Side-chain substitutions in a minibinder against bacterial ribonuclease H

The target is bacterial ribonuclease H: MTLAPSSVLIYTDGACTGNPGPGGWACIVSLPDGTVHELGGGVKETTNNRMEMAAAIRALAMLELKEATPIVLYTDSSYVIKGITQWIWGWRSRGWKSADGKDVANRELWEELLRQVTRLKPSSVDWRYVRGHSGYAGNERCDEIAVSFAKSKPEQLYVGPRDGYFIDLNELPDAEPIPENKKPSTAGGSTGYGKGSSTGYGNKGGNGGSGPTTYLSYHNGVLQRHKSWAECERRVKGQSGAKFKKAKSPSEEREILIGWGLDPQMRIE

The starting binder, which is the first template: MSDEIILPIEFDDDPFYAKIKDGKVYFGEDPDDLEDLDLTKKELKQFLKGISKQLSPEEKKLVEKIVSKNFGDDFKLED

Predicted structure:
Amino acid sequence: MTLAPSSVLIYTDGACTGNPGPGGWACIVSLPDGTVHELGGGVKETTNNRMEMAAAIRALAMLELKEATPIVLYTDSSYVIKGITQWIWGWRSRGWKSADGKDVANRELWEELLRQVTRLKPSSVDWRYVRGHSGYAGNERCDEIAVSFAKSKPEQLYVGPRDGYFIDLNELPDAEPIPENKKPSTAGGSTGYGKGSSTGYGNKGGNGGSGPTTYLSYHNGVLQRHKSWAECERRVKGQSGAKFKKAKSPSEEREILIGWGLDPQMRIE
Amino acid sequence: MSDEIILPIEFDDDPFYAKIKDGKVYFGEDPDDLEDLDLTKKELKQFLKGISKQLSPEEKKLVEKIVSKNFGDDFKLED
Repeated sequence: MTLAPSSVLIYTDGACTGNPGPGGWACIVSLPDGTVHELGGGVKETTNNRMEMAAAIRALAMLELKEATPIVLYTDSSYVIKGITQWIWGWRSRGWKSADGKDVANRELWEELLRQVTRLKPSSVDWRYVRGHSGYAGNERCDEIAVSFAKSKPEQLYVGPRDGYFIDLNELPDAEPIPENKKPSTAGGSTGYGKGSSTGYGNKGGNGGSGPTTYLSYHNGVLQRHKSWAECERRVKGQSGAKFKKAKSPSEEREILIGWGLDPQMRIE
Repeated sequence: MSDEIILPIEFDDDPFYAKIKDGKVYFGEDPDDLEDLDLTKKELKQFLKGISKQLSPEEKKLVEKIVSKNFGDDFKLED
């Protein structure tokens, strides 16, 4: 697969020798002017996910584009891709707070990544997943650089003509689907995190509150309670003006009714 | 036929609304107070592909129709 000649091509990678622990980030940026820039840095105490994010942020931050330019970014971090293309909208909508009222993990890096993506408009980033250790020279070189910074033995970074670059960037990775998080057969999501990580999921989707989770729907003057998202979705799907929300307790149900402008004692069918 | 659709979707196990109208995505927890995400055409298509598995076949057809009409191309969602 090939890129249009005027495209920006980016590979990114992060590495960490613990979680937390010493880490490094790296990116390779090939510009339309025919130059290649390797960037990298180290952090004494960090995580894999933070280094993956730092690599993407730094790669985008160095771009100075005068016209709409295609940007293709390869990463082996499903966390970065899912975060910037899907999760970030819910986080921003809720004021960057998780269910327990604390800031979303890595909030400051997500805000910065979103700022860089927004700054580059009308240029858009095409986020592409590459499987780690898959043999693609750009990804492997980024891993080498990132590891070198994590070990405080930094590689010498190339800046110069693409024609003189010792890494072959002409063979692009095949498009690969982003790995799905494994999920029980119940509604709702679960997530995987980080490159090379086999750690469990975060606190997302925990429903061990003080009562059973319910879903409320309101449409055409009728308020209904559902025991599952699937039941609620069936009612509200395709219905203009339908309202719905998840409640973790009877008191949250009341708050939802009040927020919808309804009588908190309204009968729930 | 409406030139808009409101989609109930789930992010991080919580329900949200996504409204697709006039080549834009509006998003939030309150259907009466949705935020324009200010997405480019490419970002909008990427957003929709990311939620594609949550959409019914009927919703996919409507989204494809609305987006294709607004951008003048043949937009398709994956199953």

All structures and changes in binding described here come from computation, and none has been confirmed by measurement.

What is the effect of alanine in place of Leu37, a binder loop residue resting against target Trp89?

Prediction: The candidate ranks worse and cannot be placed reliably on the target. Alanine is probably too small to cover the tryptophan ring.

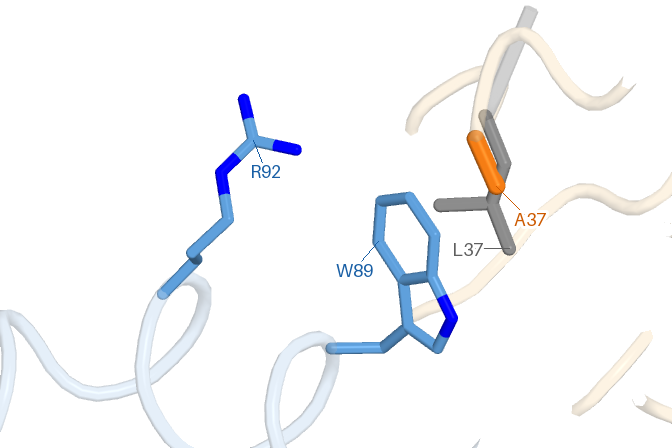
Alanine in place of Leu37 near target Trp89 and Arg92, with the old side chain gray, the new one orange and target residues blue. Only one of the repeated predictions is pictured each time, with dashes for its possible hydrogen bonds; the text follows the consensus of the predictions, so the two can differ.

Lys42, in the binder's first helix, lies against target Ser124 and Asp126. What does leucine in its place do?

Prediction: Predicted affinity increases greatly, and this candidate becomes the template. Leucine keeps both neighbors, while binder Phe11 gains contact with target Gly90 and Trp91. Lysine made no salt bridge here, so a compact nonpolar group may cover this strand without the cost of partly burying a charge.

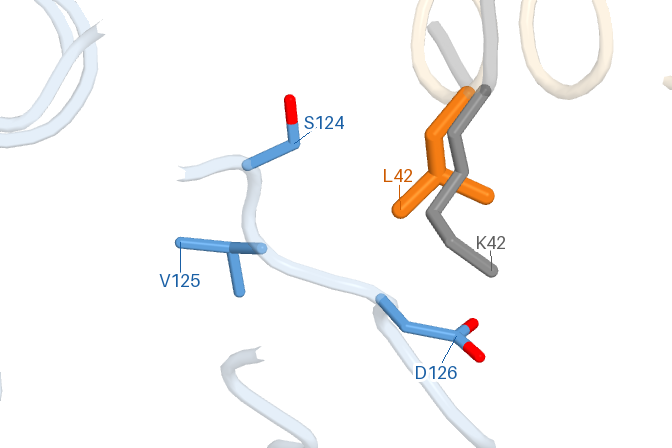
Leucine in place of Lys42 beside target Ser124, Val125 and Asp126.

Binder Ser2, Asp30 and Lys41 have no lasting target contacts. What follows from lysine in place of Ser2, glutamate in place of Asp30 and glutamate in place of Lys41?

Prediction: The calculation favors the candidate, and all three substitutions enter the template. Only Glu30 finds a partner, forming a salt bridge with target Lys245. Its longer reach may help, but its contribution is not isolated.

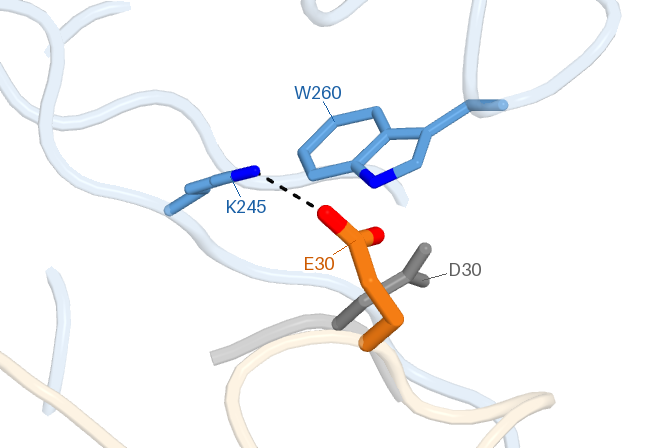
Glutamate in place of Asp30 near target Lys245 and Trp260.

On the binder's third strand, Phe27 covers target Trp89, Gly90 and Ser93. How does leucine in its place fare?

Prediction: It ranks worse than the template. Leucine reaches only Trp89, suggesting that a broad ring is needed to span this helix surface.

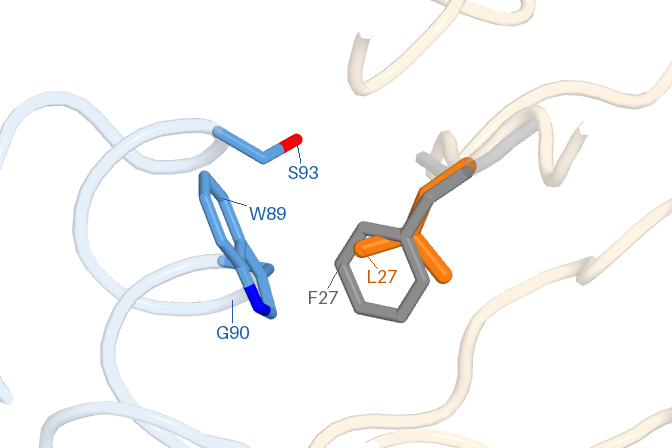
Leucine in place of Phe27 near target Trp89, Gly90 and Ser93.

Binder Glu10 touches target Trp229, and Phe11 touches target Gln86. Binder Gln46 meets target Thr85 and hydrogen-bonds to the backbone of Val125 and Trp127. What happens with proline in place of Glu10, isoleucine in place of Phe11 and glutamate in place of Gln46?

Prediction: The calculation strongly disfavors the candidate and finds no dependable binding arrangement. Proline may distort the first strand, and glutamate lacks glutamine's hydrogen-bond donor, but the effects cannot be separated.

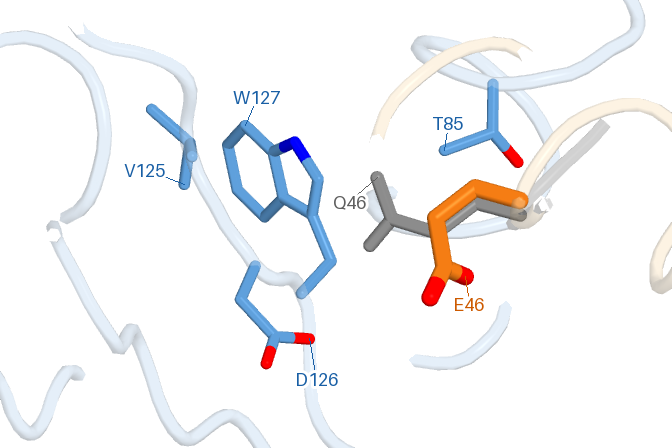
Glutamate in place of Gln46 near target Thr85, Val125, Asp126 and Trp127.

Binder loop residue Thr40 hydrogen-bonds to target Ser124. What does asparagine in its place do?

Prediction: Predicted affinity decreases. Asparagine only grazes target Pro122 and Ser124, and binder Asp38 loses its salt bridge with target Lys121. Threonine's hydroxyl seems better positioned than the longer amide.

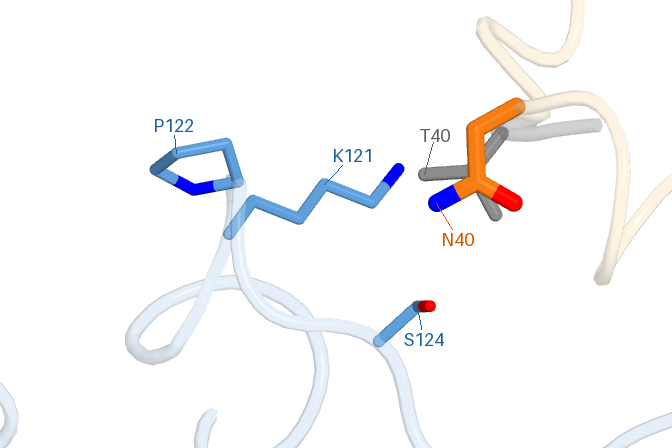
Asparagine in place of Thr40 near target Lys121, Pro122 and Ser124.

Binder Asp12 brushes target Trp91, Ser98 and Ala99. Binder Leu42 lies against target Ser124 and Asp126, and Glu43 meets target Ser124 and pairs with Lys121. What about valine in place of Asp12, asparagine in place of Leu42 and histidine in place of Glu43?

Prediction: The candidate ranks far worse. Valine reaches target Trp87 and Pro184, and the other two hydrogen-bond to the backbone of target Val125. These gains apparently fail to offset the lost leucine packing, salt bridges and Thr40 hydrogen bond in the binder.

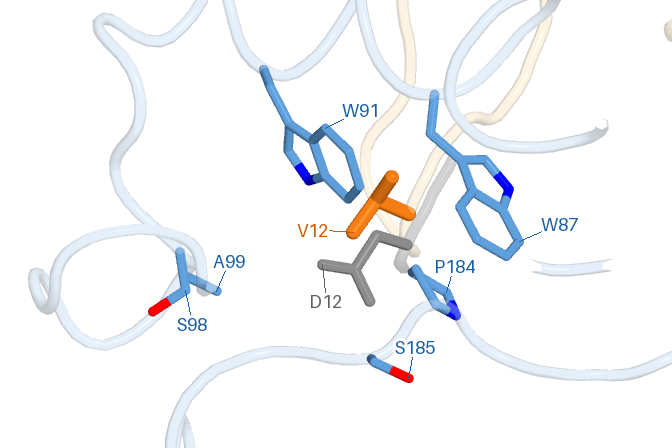
Valine in place of Asp12 near target Trp87, Trp91 and Pro184.

Binder Tyr17 hydrogen-bonds to the backbone of target Phe244, Glu35 pairs with target Arg92, and Leu42 meets target Ser124 and Asp126. What results from phenylalanine in place of Tyr17, glutamine in place of Glu35 and phenylalanine in place of Leu42?

Prediction: The combination is predicted to destabilize the complex. The binder sits differently, with Phe17 against target Trp229, Gln35 unpaired and Phe42 keeping leucine's neighbors. Removing a hydroxyl and a charge may both contribute.

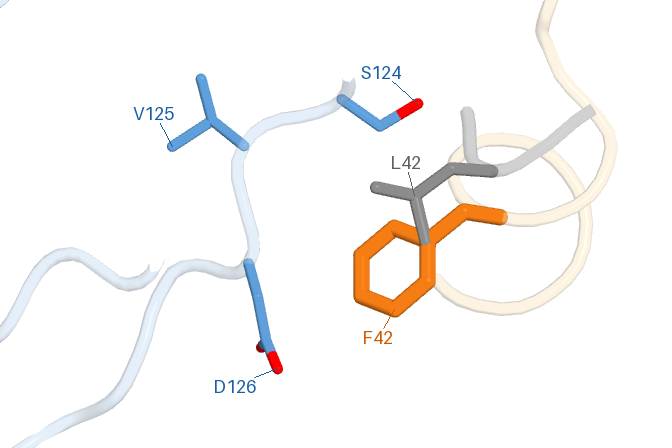
Phenylalanine in place of Leu42 beside target Ser124, Val125 and Asp126.

Binder Phe11 touches target Gln86, Asp13 binds target Lys204 and Lys246, and Phe16 rests on target Gly90 and Arg94. How does a candidate fare with threonine in place of Phe11, glutamate in place of Asp13 and isoleucine in place of Phe16?

Prediction: Predicted affinity decreases sharply, and the binder repositions. Thr11 skims target Arg94, Glu13 moves to target Ser98 and Ala99, and Ile16 keeps only Gly90. Binder Pro8 also leaves target Trp229, so several anchors may be failing together.

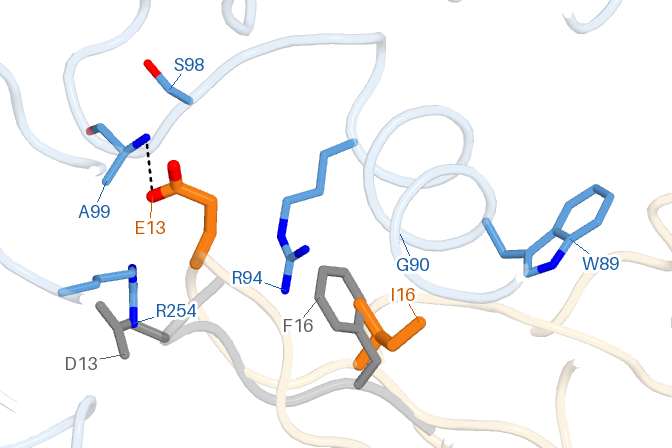
Glutamate in place of Asp13 and isoleucine in place of Phe16 near target Gly90, Arg94, Ser98 and Ala99, with the old binder overlaid on the new pose.

What does methionine in place of Phe16, the second-strand residue against target Gly90 and Arg94, do alone?

Prediction: It is disfavored by the calculation. Methionine makes only glancing contact with target Gly90 and Ser93. A flat ring probably fits the surface exposed by glycine better than a flexible chain does.

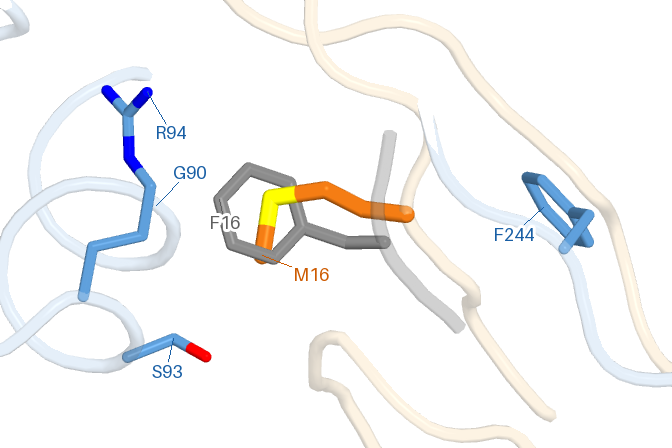
Methionine in place of Phe16 near target Gly90, Ser93 and Arg94.

Binder Ile9 grazes target Trp229, Asp38 forms a salt bridge and backbone hydrogen bond with target Lys121, and Thr40 bonds to target Ser124. What comes of leucine in place of Ile9 and isoleucine in place of both Asp38 and Thr40?

Prediction: This candidate ranks much worse, with no trustworthy docking arrangement. Stripping the loop of two polar side chains is a plausible cause, although Leu9 may contribute.

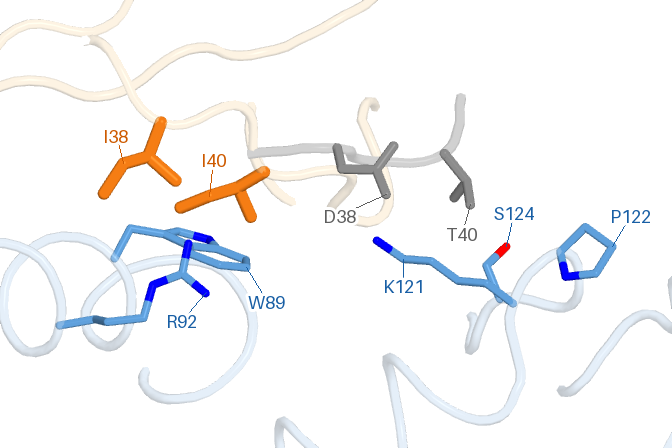
Isoleucine in place of Asp38 and Thr40 near target Lys121 and Ser124, with the candidate overlaid on the template's pose.

Phe11, on the binder's first strand, contacts target Gln86. What is the effect of leucine in its place?

Prediction: Leucine is predicted to stabilize the complex and joins the template. It keeps the Gln86 contact, and binder Asp12 now settles against target Trp87 and Trp91. The smaller side chain may let that loop approach more closely.

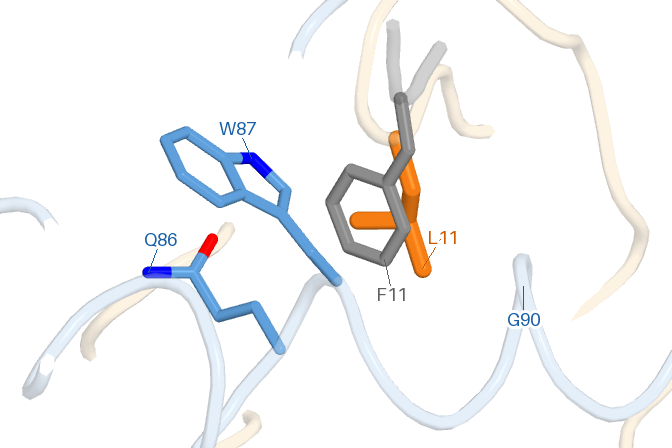
Leucine in place of Phe11 near target Gln86, Trp87 and Gly90.

Binder Asp14 pairs with target Arg94 and Lys246, and Tyr17 bonds to the backbone of target Ala242 and Phe244. Binder Glu29 pairs with Arg94 and touches target Lys245. What happens with valine in place of Asp14 and tryptophan in place of both Tyr17 and Glu29?

Prediction: Predicted affinity decreases. Val14 meets target Arg94 and Ala99, Trp17 meets target Trp229 and Phe244, and Trp29 hardly reaches Phe244. Nonpolar contact seems a poor exchange for the salt bridges and hydrogen bonds.

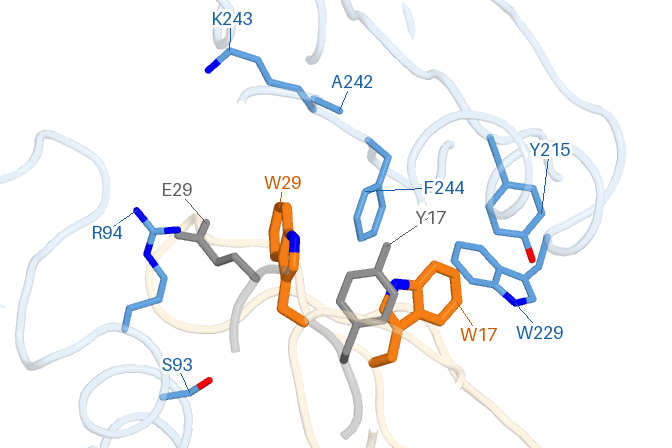
Tryptophan in place of Glu29 and Tyr17 near target Arg94, Trp229 and Phe244.

In the first helix, binder Gln46 touches target Thr85 and bonds to the backbone of target Trp127. How does tyrosine in its place fare?

Prediction: It ranks worse. Tyrosine keeps both interactions and adds a hydrogen bond to target Asp126, while binder Leu11 loses target Gln86. The contacts do not clearly explain the result.

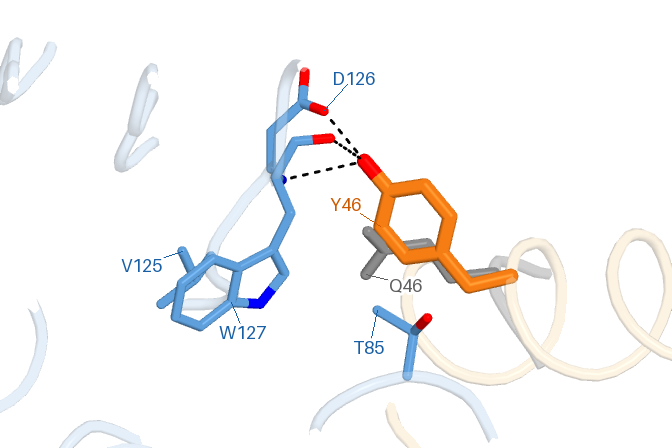
Tyrosine in place of Gln46 near target Thr85, Asp126 and Trp127.

Binder Pro8 nestles among target Trp229, Val236, Lys237 and Phe244. What does methionine in its place do?

Prediction: The substitution is predicted to destabilize the complex. Methionine holds no lasting contact, and binder Asp13, Tyr17 and Glu30 each lose a polar interaction. Proline's compact ring probably anchors this side of the interface.

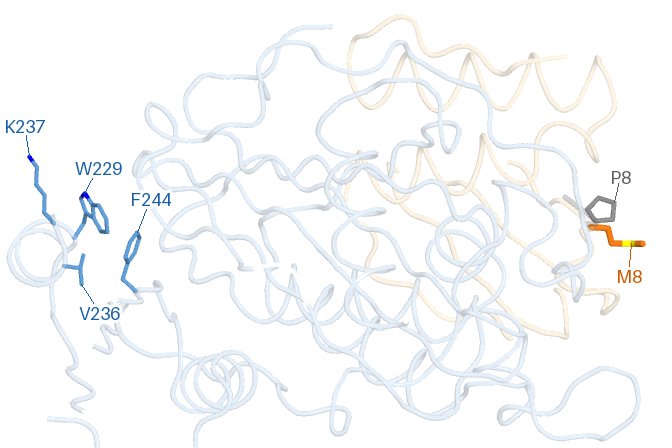
Methionine in place of Pro8 near target Trp229, Val236, Lys237 and Phe244.

Gly50, in the binder's first helix, lightly touches target Gln86. What follows from glutamate in its place?

Prediction: The calculation strongly disfavors it. Glutamate only brushes target Thr85, Gln86 and Ile178. The spot may leave little room for a side chain, especially an unpaired charged one.

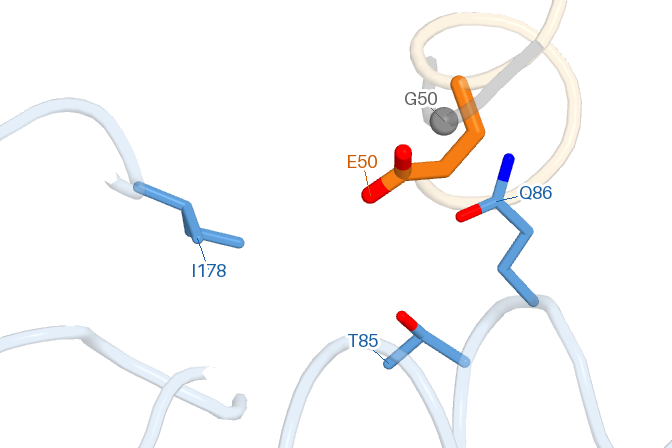
Glutamate in place of Gly50 near target Thr85, Gln86 and Ile178.

The best design carries Lys2, Leu11, Glu30, Glu41 and Leu42, and is predicted to bind far better than the starting binder: MKDEIILPIELDDDPFYAKIKDGKVYFGEEPDDLEDLDLTELELKQFLKGISKQLSPEEKKLVEKIVSKNFGDDFKLED

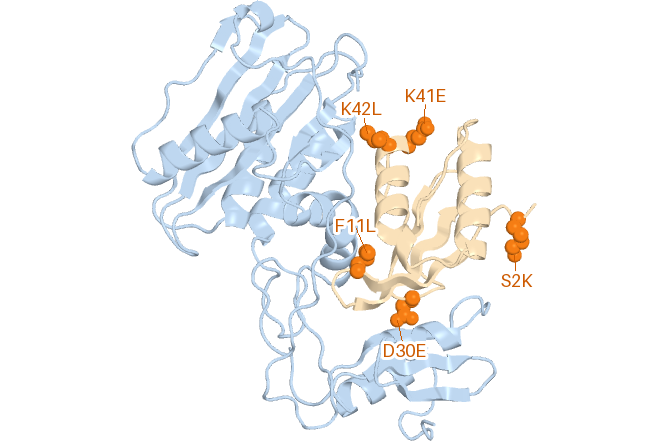
The final complex, with the target pale blue, the binder pale orange and side chains that differ from the start as orange spheres.

Against this target, the predictions favor nonpolar cover for the helix surface from Gln86 to Arg94: binder rings Phe16 and Phe27, with leucines at 11 and 37. They also favor binder Leu42 against target Ser124 and Asp126, Pro8 beside target Trp229, and Thr40 and Gln46 as hydrogen-bonding partners. Less certainly, because these changed only in combinations, they favor keeping binder Tyr17 and the acidic residues that face target Arg94, Lys121, Lys245 and Lys246. The calculations argue against shrinking binder Leu37, removing the rings at 16 and 27, enlarging Pro8 or Gln46, placing glutamate at 50, or trading polar partnerships for nonpolar bulk.